Side-chain substitutions in a minibinder against a chemotaxis protein

The target was a chemotaxis signal transduction protein from Halobacteroidaceae.

Target sequence: MANTEQMIIFDIGNEKFGIRITRVHEIIRMKEITELPDTSEYFAGIINLRGDIISVIDLRRRFGVKSREDTDETRIIVVGFKGQDVGLIVDAVSEVLHIDPADIDDPPQSMVSIKNNYLIGIAKSEDDMINILDLDNLLESKEDIKIEK

Starting minibinder sequence: QKLPERIADEAQKILKALKSKAKSKKAKKLYDEAKDYIIDAVILADLMNEAEKEKDKKKRKKELKKLSNQFAEVFDKFMETFGKFLEAEKNQ

Here is the predicted structure of the unmutated complex.
Amino acid sequence: MANTEQMIIFDIGNEKFGIRITRVHEIIRMKEITELPDTSEYFAGIINLRGDIISVIDLRRRFGVKSREDTDETRIIVVGFKGQDVGLIVDAVSEVLHIDPADIDDPPQSMVSIKNNYLIGIAKSEDDMINILDLDNLLESKEDIKIEK
Amino acid sequence: QKLPERIADEAQKILKALKSKAKSKKAKKLYDEAKDYIIDAVILADLMNEAEKEKDKKKRKKELKKLSNQFAEVFDKFMETFGKFLEAEKNQ
Repeated sequence: MANTEQMIIFDIGNEKFGIRITRVHEIIRMKEITELPDTSEYFAGIINLRGDIISVIDLRRRFGVKSREDTDETRIIVVGFKGQDVGLIVDAVSEVLHIDPADIDDPPQSMVSIKNNYLIGIAKSEDDMINILDLDNLLESKEDIKIEK
Repeated sequence: QKLPERIADEAQKILKALKSKAKSKKAKKLYDEAKDYIIDAVILADLMNEAEKEKDKKKRKKELKKLSNQFAEVFDKFMETFGKFLEAEKNQ
């Protein structure tokens, strides 16, 4: 019981991803994003969330998924990082799932080189593979969050 | 498992079991809205579990009261939306 972890499960393309619920502050529908010049291709821009300016990263671009249009299911997952909020654009958020840490396997070597070092591991749920993200490693990249204010 | 977390988890199970009954555009929209509210409730329940770990009793009481009010408000919105979904599902 204390050994299972709750994960927010979301889609990017045909792949499922998970992050620990303790990292998530809220999930919101798409808002108008203010694009900024001279930022990484993964940086979608900024949004105003209840008066706070939030940097938004497009995970669809970050993981090399072909350009995808927004739909009614598109969401922004707001996570905390170093005392500030960061938004992550995903194709859909499907559920919260309890995952036993013992069921999280190391990622395959080929995935480490392509999806690089931002996976903690792979969990299997029913017939789906869930890519468990390392948010800290993902967000440490200056290319993804390039706003000096 | 604490009571807010149990309530939110059970509500999610119930909603998920009814996904296949969301056939009309209106029912699908209401289903998706109810899903958003219940995921928010699960997040709030987790925040309450974390707030229980605060050692300062005064700070802990203040934060838990705030989070409990937010959970109740979100869960009320879930119940309202879920009721509308059930009505829309019945009429499709």

All structures and outcomes here were predicted by computation, and none was measured in an experiment.

The first step, Lys35His in the binder's second helix, left the design level with the start by the score. Lysine had hydrogen bonded to the backbone of the target's Val93 and rested against Ser94. Histidine stayed against Ser94 and bonded to its backbone instead. Elsewhere, binder Ile39 gained contact with target Glu95, while binder Asp32 lost its salt bridges to target Arg29 and Arg75. Lys35 was kept.

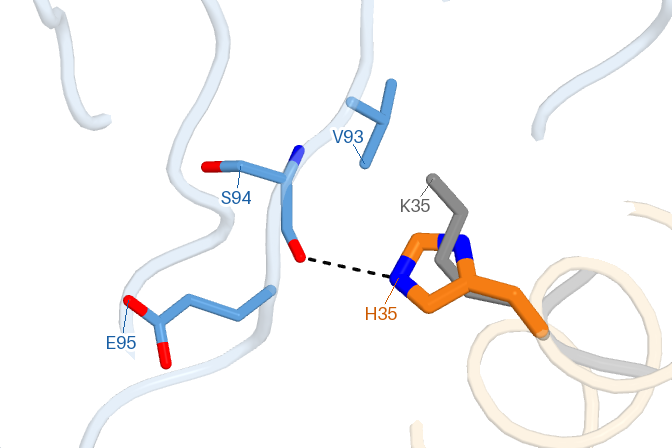
Lys35His, with the old side chain in gray, the new one in orange, and target Val93, Ser94 and Glu95 in blue. Dashes in these pictures mark polar contacts in a single prediction; the description keeps to bonds found in a majority of the models.

Asp32Ser, also in the second helix, was superior by the score and became the best design so far. The aspartate's salt bridges to target Arg29 and Arg75 gave way to a hydrogen bond from serine to target Glu73. Binder Lys35 also paired with Glu73, and binder Ile39 met target Glu95. A small, neutral hydroxyl may suit this patch of mixed charges better than a carboxylate, which attracts arginine but repels glutamate.

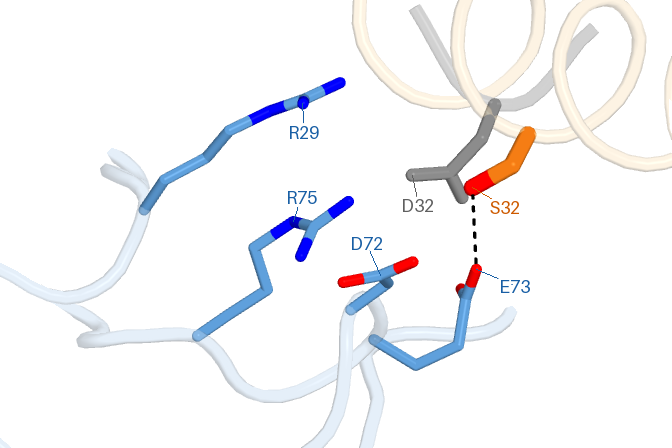
Asp32Ser beside target Arg29, Asp72, Glu73 and Arg75.

One helical turn along, Asp36Leu proved far inferior by the score and was dropped. The binder's aspartate had formed salt bridges with target Arg29 and Arg75, and with leucine there the binder could not be placed reliably. The likely cause was that a hydrocarbon side chain offers nothing to balance those positive charges.

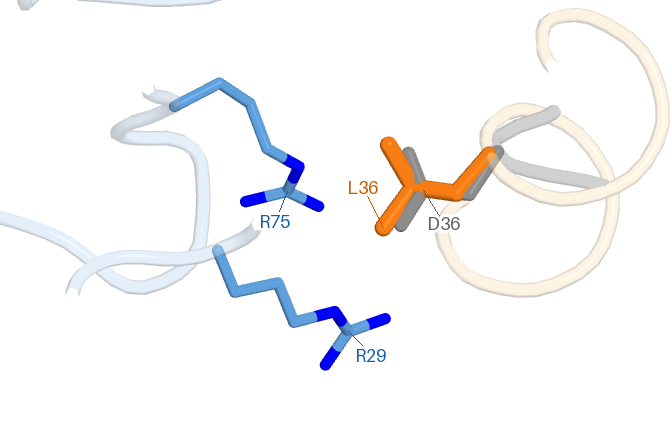
Asp36Leu, overlaid on the earlier design's pose, near target Arg29 and Arg75.

In the first helix, Gln12Lys was also far inferior by the score, so glutamine stayed. It had lain against target Glu95 and hydrogen bonded to the backbone of Val96. A lysine near a glutamate might look attractive, but the variant had no dependable binding arrangement. A neutral amide may simply be the better partner for this exposed strand backbone.

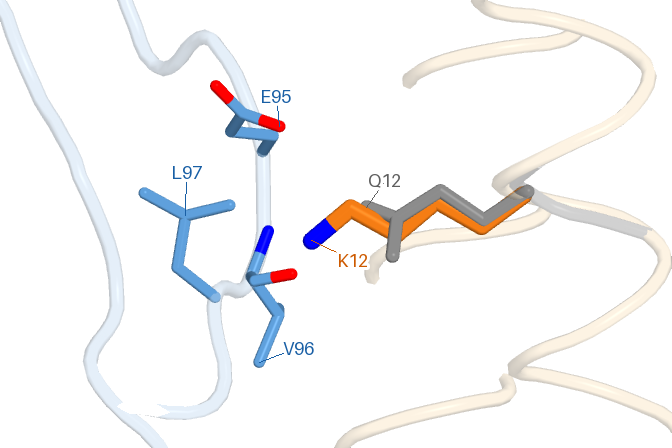
Gln12Lys, superimposed on the earlier design's pose, with target Glu95, Val96 and Leu97.

The next step, Asp46Ile in the second helix, gave a design far inferior by the score, and it was discarded. Aspartate had sat against the target's Ile21. Although isoleucine would seem a natural match for that hydrophobic neighbor, the prediction left the binder's position uncertain. Its bulkier, branched side chain may have needed more room than the site allowed.

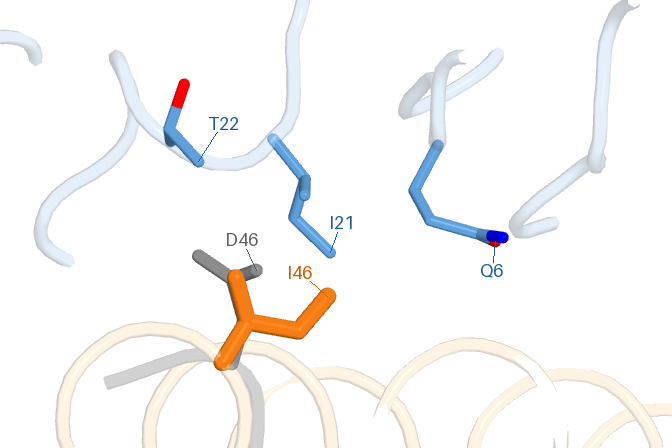
Asp46Ile with target Gln6, Ile21 and Thr22.

By the score, Glu33Gln was inferior to the best design so far and was not kept. Both side chains at this second-helix position only grazed target Arg29. Binder Ile39 lost its contact with target Glu95, but the contacts at the substituted position offered no clear explanation.

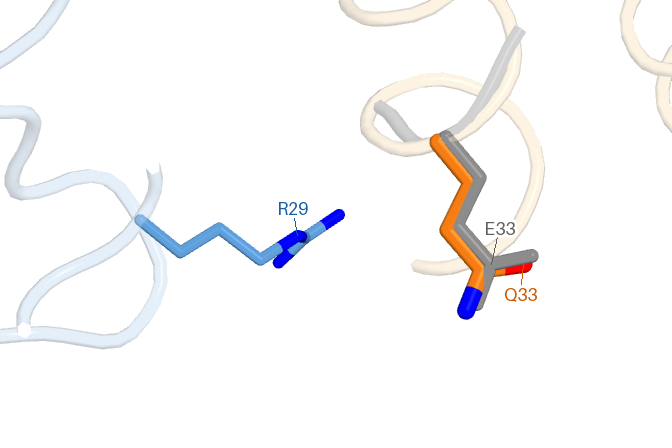
Glu33Gln next to target Arg29.

Leu47His, farther along the second helix, was far superior by the score and was carried forward with Ser32. Leucine had made no consistent contact with the target. Histidine hydrogen bonded to the backbone of target Val24 and leaned on His25, while binder Lys16 gained a salt bridge to target Glu126. The imidazole ring can both pack and hydrogen bond, which probably turned an idle position into an anchor.

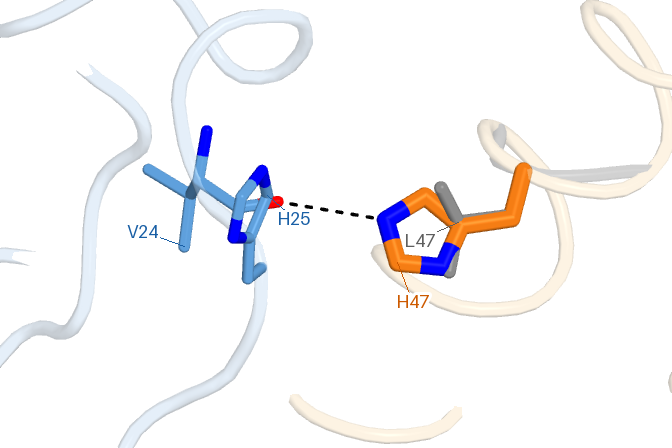
Leu47His alongside target Val24 and His25.

Asp36Trp came out far inferior by the score to this new best design, and aspartate remained. Tryptophan lay against the target's Ile27 and Arg75, but the salt bridges to Arg29 and Arg75 were gone, and binder Lys16 no longer packed against target Glu95. A broad aromatic surface apparently could not replace charge pairing.

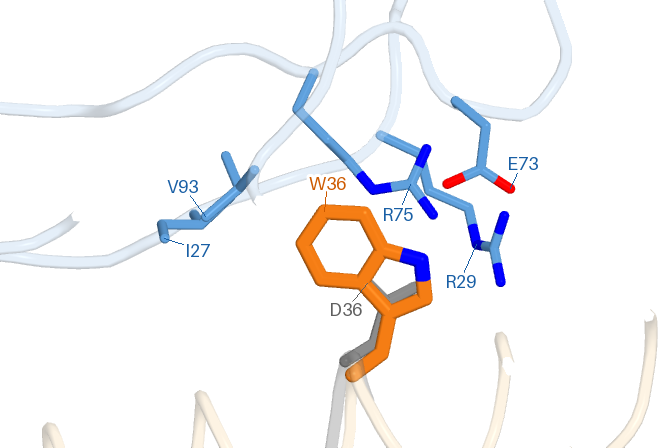
Asp36Trp among target Ile27, Arg29, Glu73, Arg75 and Val93.

The substitution Ile43Met, in the second helix, was inferior by the score and was set aside. Isoleucine had nestled against a hydrophobic patch formed by the target's Ile8, Ile21 and Ile27. Methionine kept those neighbors and reached Val24 and Glu26 as well. Wider reach did not help, perhaps because a long, flexible chain fitted the patch less snugly than compact isoleucine.

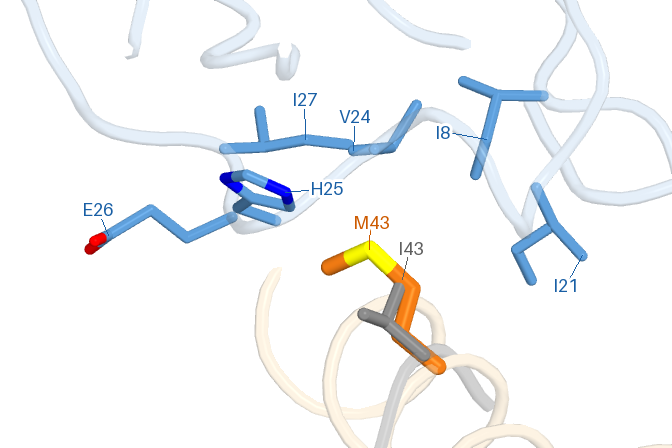
Ile43Met with target Ile8, Ile21, Val24, His25, Glu26 and Ile27.

Asp36Glu was likewise inferior by the score and was not adopted. Glutamate preserved the salt bridges to target Arg29 and Arg75. However, binder Ser32 lost its hydrogen bond to target Glu73, and binder Lys16 lost its packing with target Glu95 and its salt bridge to Glu126. The extra methylene may have nudged the binder out of register, suggesting that length mattered here along with charge.

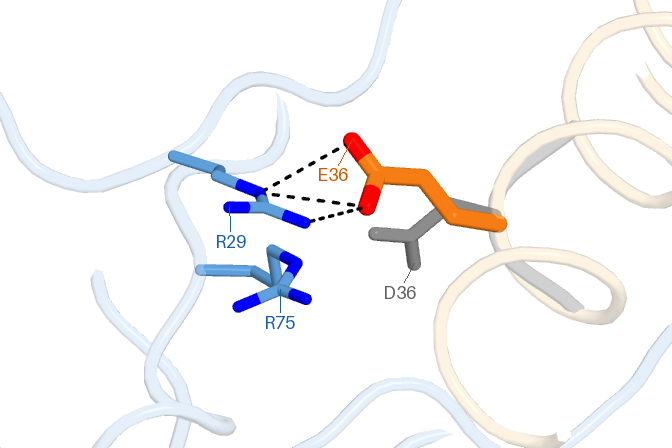
Asp36Glu facing target Arg29 and Arg75.

With Ile43Phe, the design was far inferior by the score, and isoleucine was retained. The ring still touched the target's Ile8, Ile21 and Ile27, and added Val24. Yet binder His47 lost its hold on target Val24 and His25, and binder Ile39 parted from target Glu95. The rigid ring probably made room for itself at the expense of its neighbors on the helix.

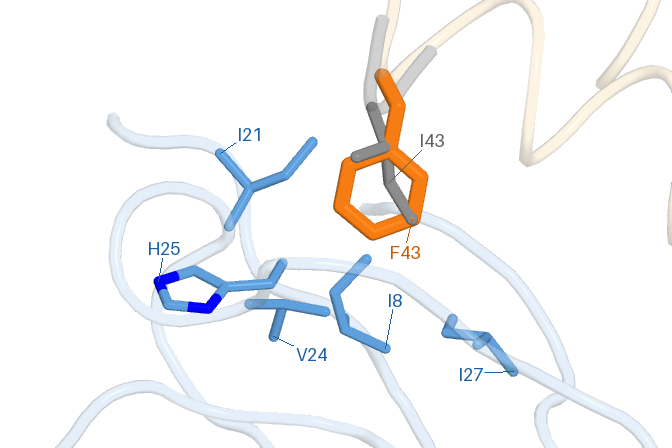
Ile43Phe amid target Ile8, Ile21, Val24, His25 and Ile27.

Back in the first helix, Gln12Arg was inferior by the score and went no further. Arginine kept the hydrogen bond to the backbone of target Val96 but packed against that valine instead of Glu95, and binder Ile39 also gained contact with Val96. Meanwhile, binder Asp9 lost its hydrogen bond to target His98, and binder Lys16 lost its packing with target Glu95 and its salt bridge to Glu126. As with lysine, a long, positive side chain seemed to sit poorly here.

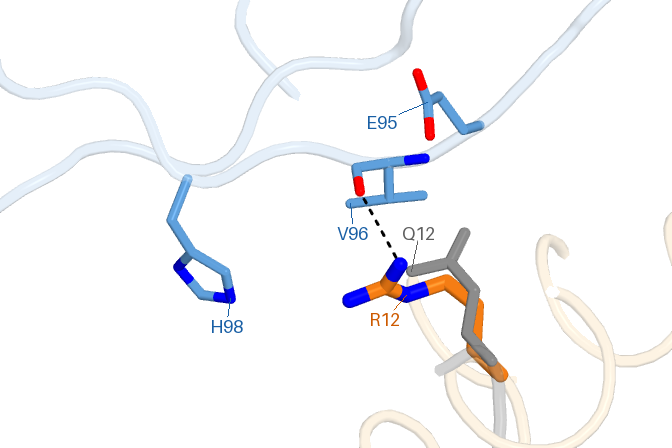
Gln12Arg near target Glu95, Val96 and His98.

Asp40Asn, in the second helix, was superior by the score and joined Ser32 and His47 in the best design so far. Aspartate had only brushed target Ile27, whereas asparagine hydrogen bonded to its backbone. An amide can donate a hydrogen bond, which a charged carboxylate cannot, and is easier to bury, so either property could explain the gain. Binder Ile39 also picked up target Ile27, binder Ile43 shifted from Ile27 to target Val24 and Glu26, and binder Lys16 let go of target Glu126.

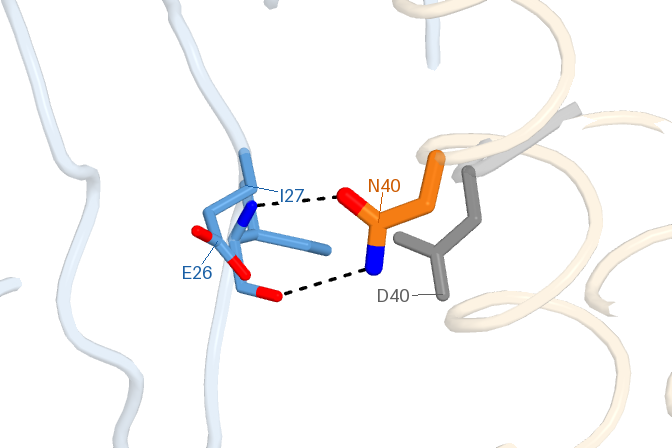
Asp40Asn beside target Glu26 and Ile27.

The following step, Asp36Gly, was far inferior by the score and was rejected. Without a side chain, the position lost its salt bridges to target Arg29 and Arg75 and had no lasting contact left. Binder Ile39 and Ile43 also slipped off target Ile27 and Glu26, respectively. The missing charge was the likely problem, possibly compounded by glycine's tendency to loosen a helix.

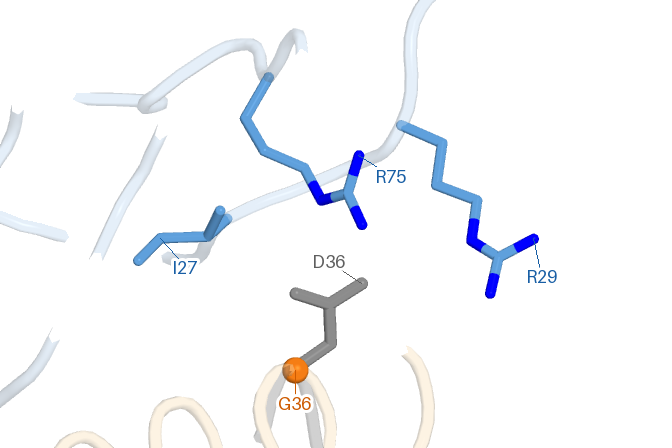
Asp36Gly with target Ile27, Arg29 and Arg75.

Glu33Gln, tried again on the updated design, was about equal by the score, so glutamate stayed. Either residue made only glancing contact with target Arg29, and no other contacts changed. The penalty seen earlier for this substitution may have depended on the surrounding sequence.

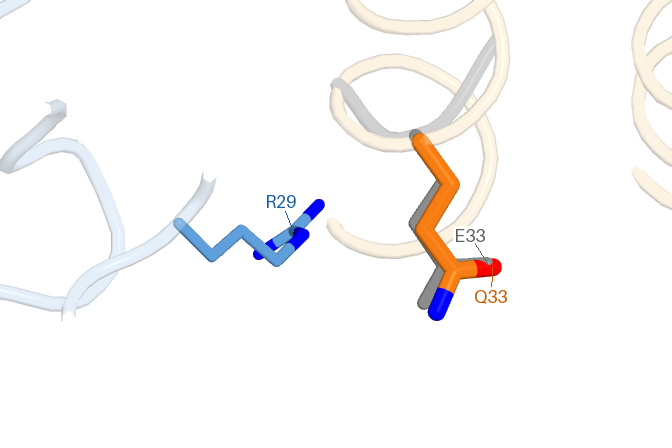
Glu33Gln shown with target Arg29.

Asn40Val made the design far inferior by the score, and asparagine was kept. Valine could not form the side-chain hydrogen bond to the backbone of target Ile27 and found no stable contact of its own. Binder Ile39 lost Ile27, and binder Ile43 moved back to it from target Val24 and Glu26. This reversal supported the idea that asparagine's bond organized the packing around it.

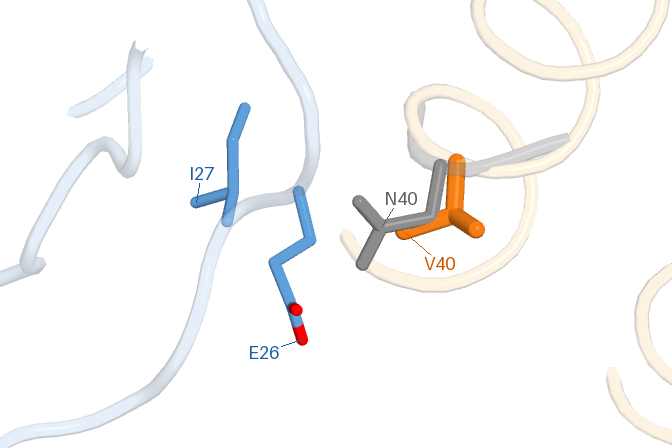
Asn40Val next to target Glu26 and Ile27.

Asp46Ala was superior by the score and was carried forward. Alanine kept the contact with target Ile21, and binder His47 and Glu50 settled against target Thr22. In exchange, binder Ser32 lost its bond to target Glu73, and binder Lys35 and His47 stopped packing against target Ser94 and His25, respectively. Given the earlier result with isoleucine, small size seemed to be the key: a methyl group removed charge beside Ile21 and may have let the helix approach more closely.

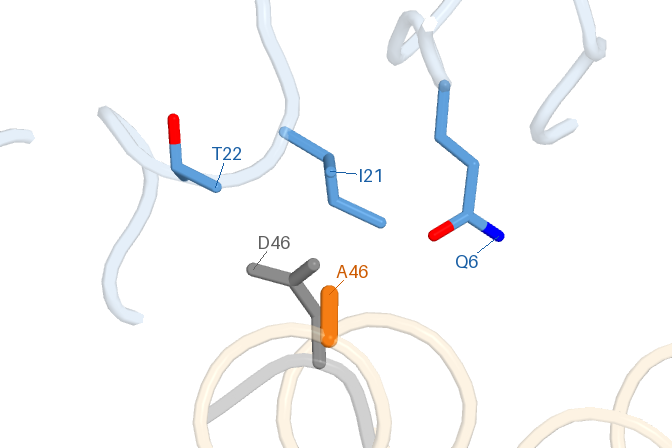
Asp46Ala near target Gln6, Ile21 and Thr22.

Glu33Lys was comparable by the score to the best design so far and was not taken up. Lysine, like glutamate, scarcely reached target Arg29. That even a charge reversal mattered so little suggested that this binder position lay at the margin of the interface.

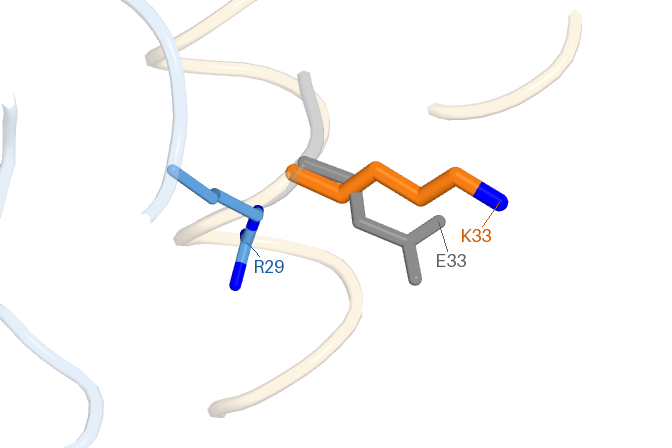
Glu33Lys beside target Arg29.

The best design overall combined Asp32Ser, Asp40Asn, Asp46Ala and Leu47His. It was far superior to the start by the score, and its interface was predicted with confidence.

Final sequence: QKLPERIADEAQKILKALKSKAKSKKAKKLYSEAKDYIINAVILAAHMNEAEKEKDKKKRKKELKKLSNQFAEVFDKFMETFGKFLEAEKNQ

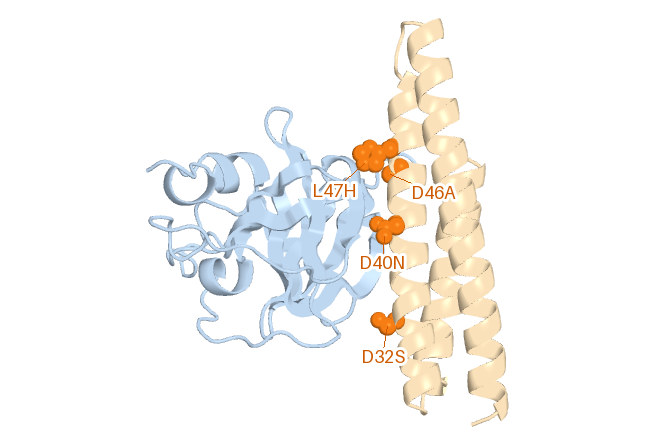
The whole final complex, with the target in pale blue, the binder in pale orange, and the side chains that differ from the start as orange spheres.

Against this target, the predictions favored a second helix that combined a compact hydrophobic center with polar side chains able to reach exposed backbone. Binder Ile39, Val42 and Ile43 covered a surface that included the target's Ile8, Ile21, Ile27, Val93 and Val96. Around them, binder Asn40, His47 and Lys35 hydrogen bonded to the backbone of target Ile27, Val24 and Val93, respectively, with the histidine bringing the largest gain. From the first helix, binder Gln12 bonded to the backbone of target Val96, flanked by binder Asp9 and Lys16, which paired with target His98 and Glu95.

The predictions favored negative charge selectively. Binder position 36 did best with aspartate facing target Arg29 and Arg75, and even glutamate fell short. The other aspartates tested were better replaced by neutral residues: a small polar serine at 32, which in the final model hydrogen bonded to those same arginines, an amide at 40, and alanine at 46. Position 33 offered no gain. The changes to avoid, by these predictions, were removing the charge at 36, placing a long positive side chain at 12, giving up the hydrogen bond at 40, and putting longer or bulkier residues at 43 or 46.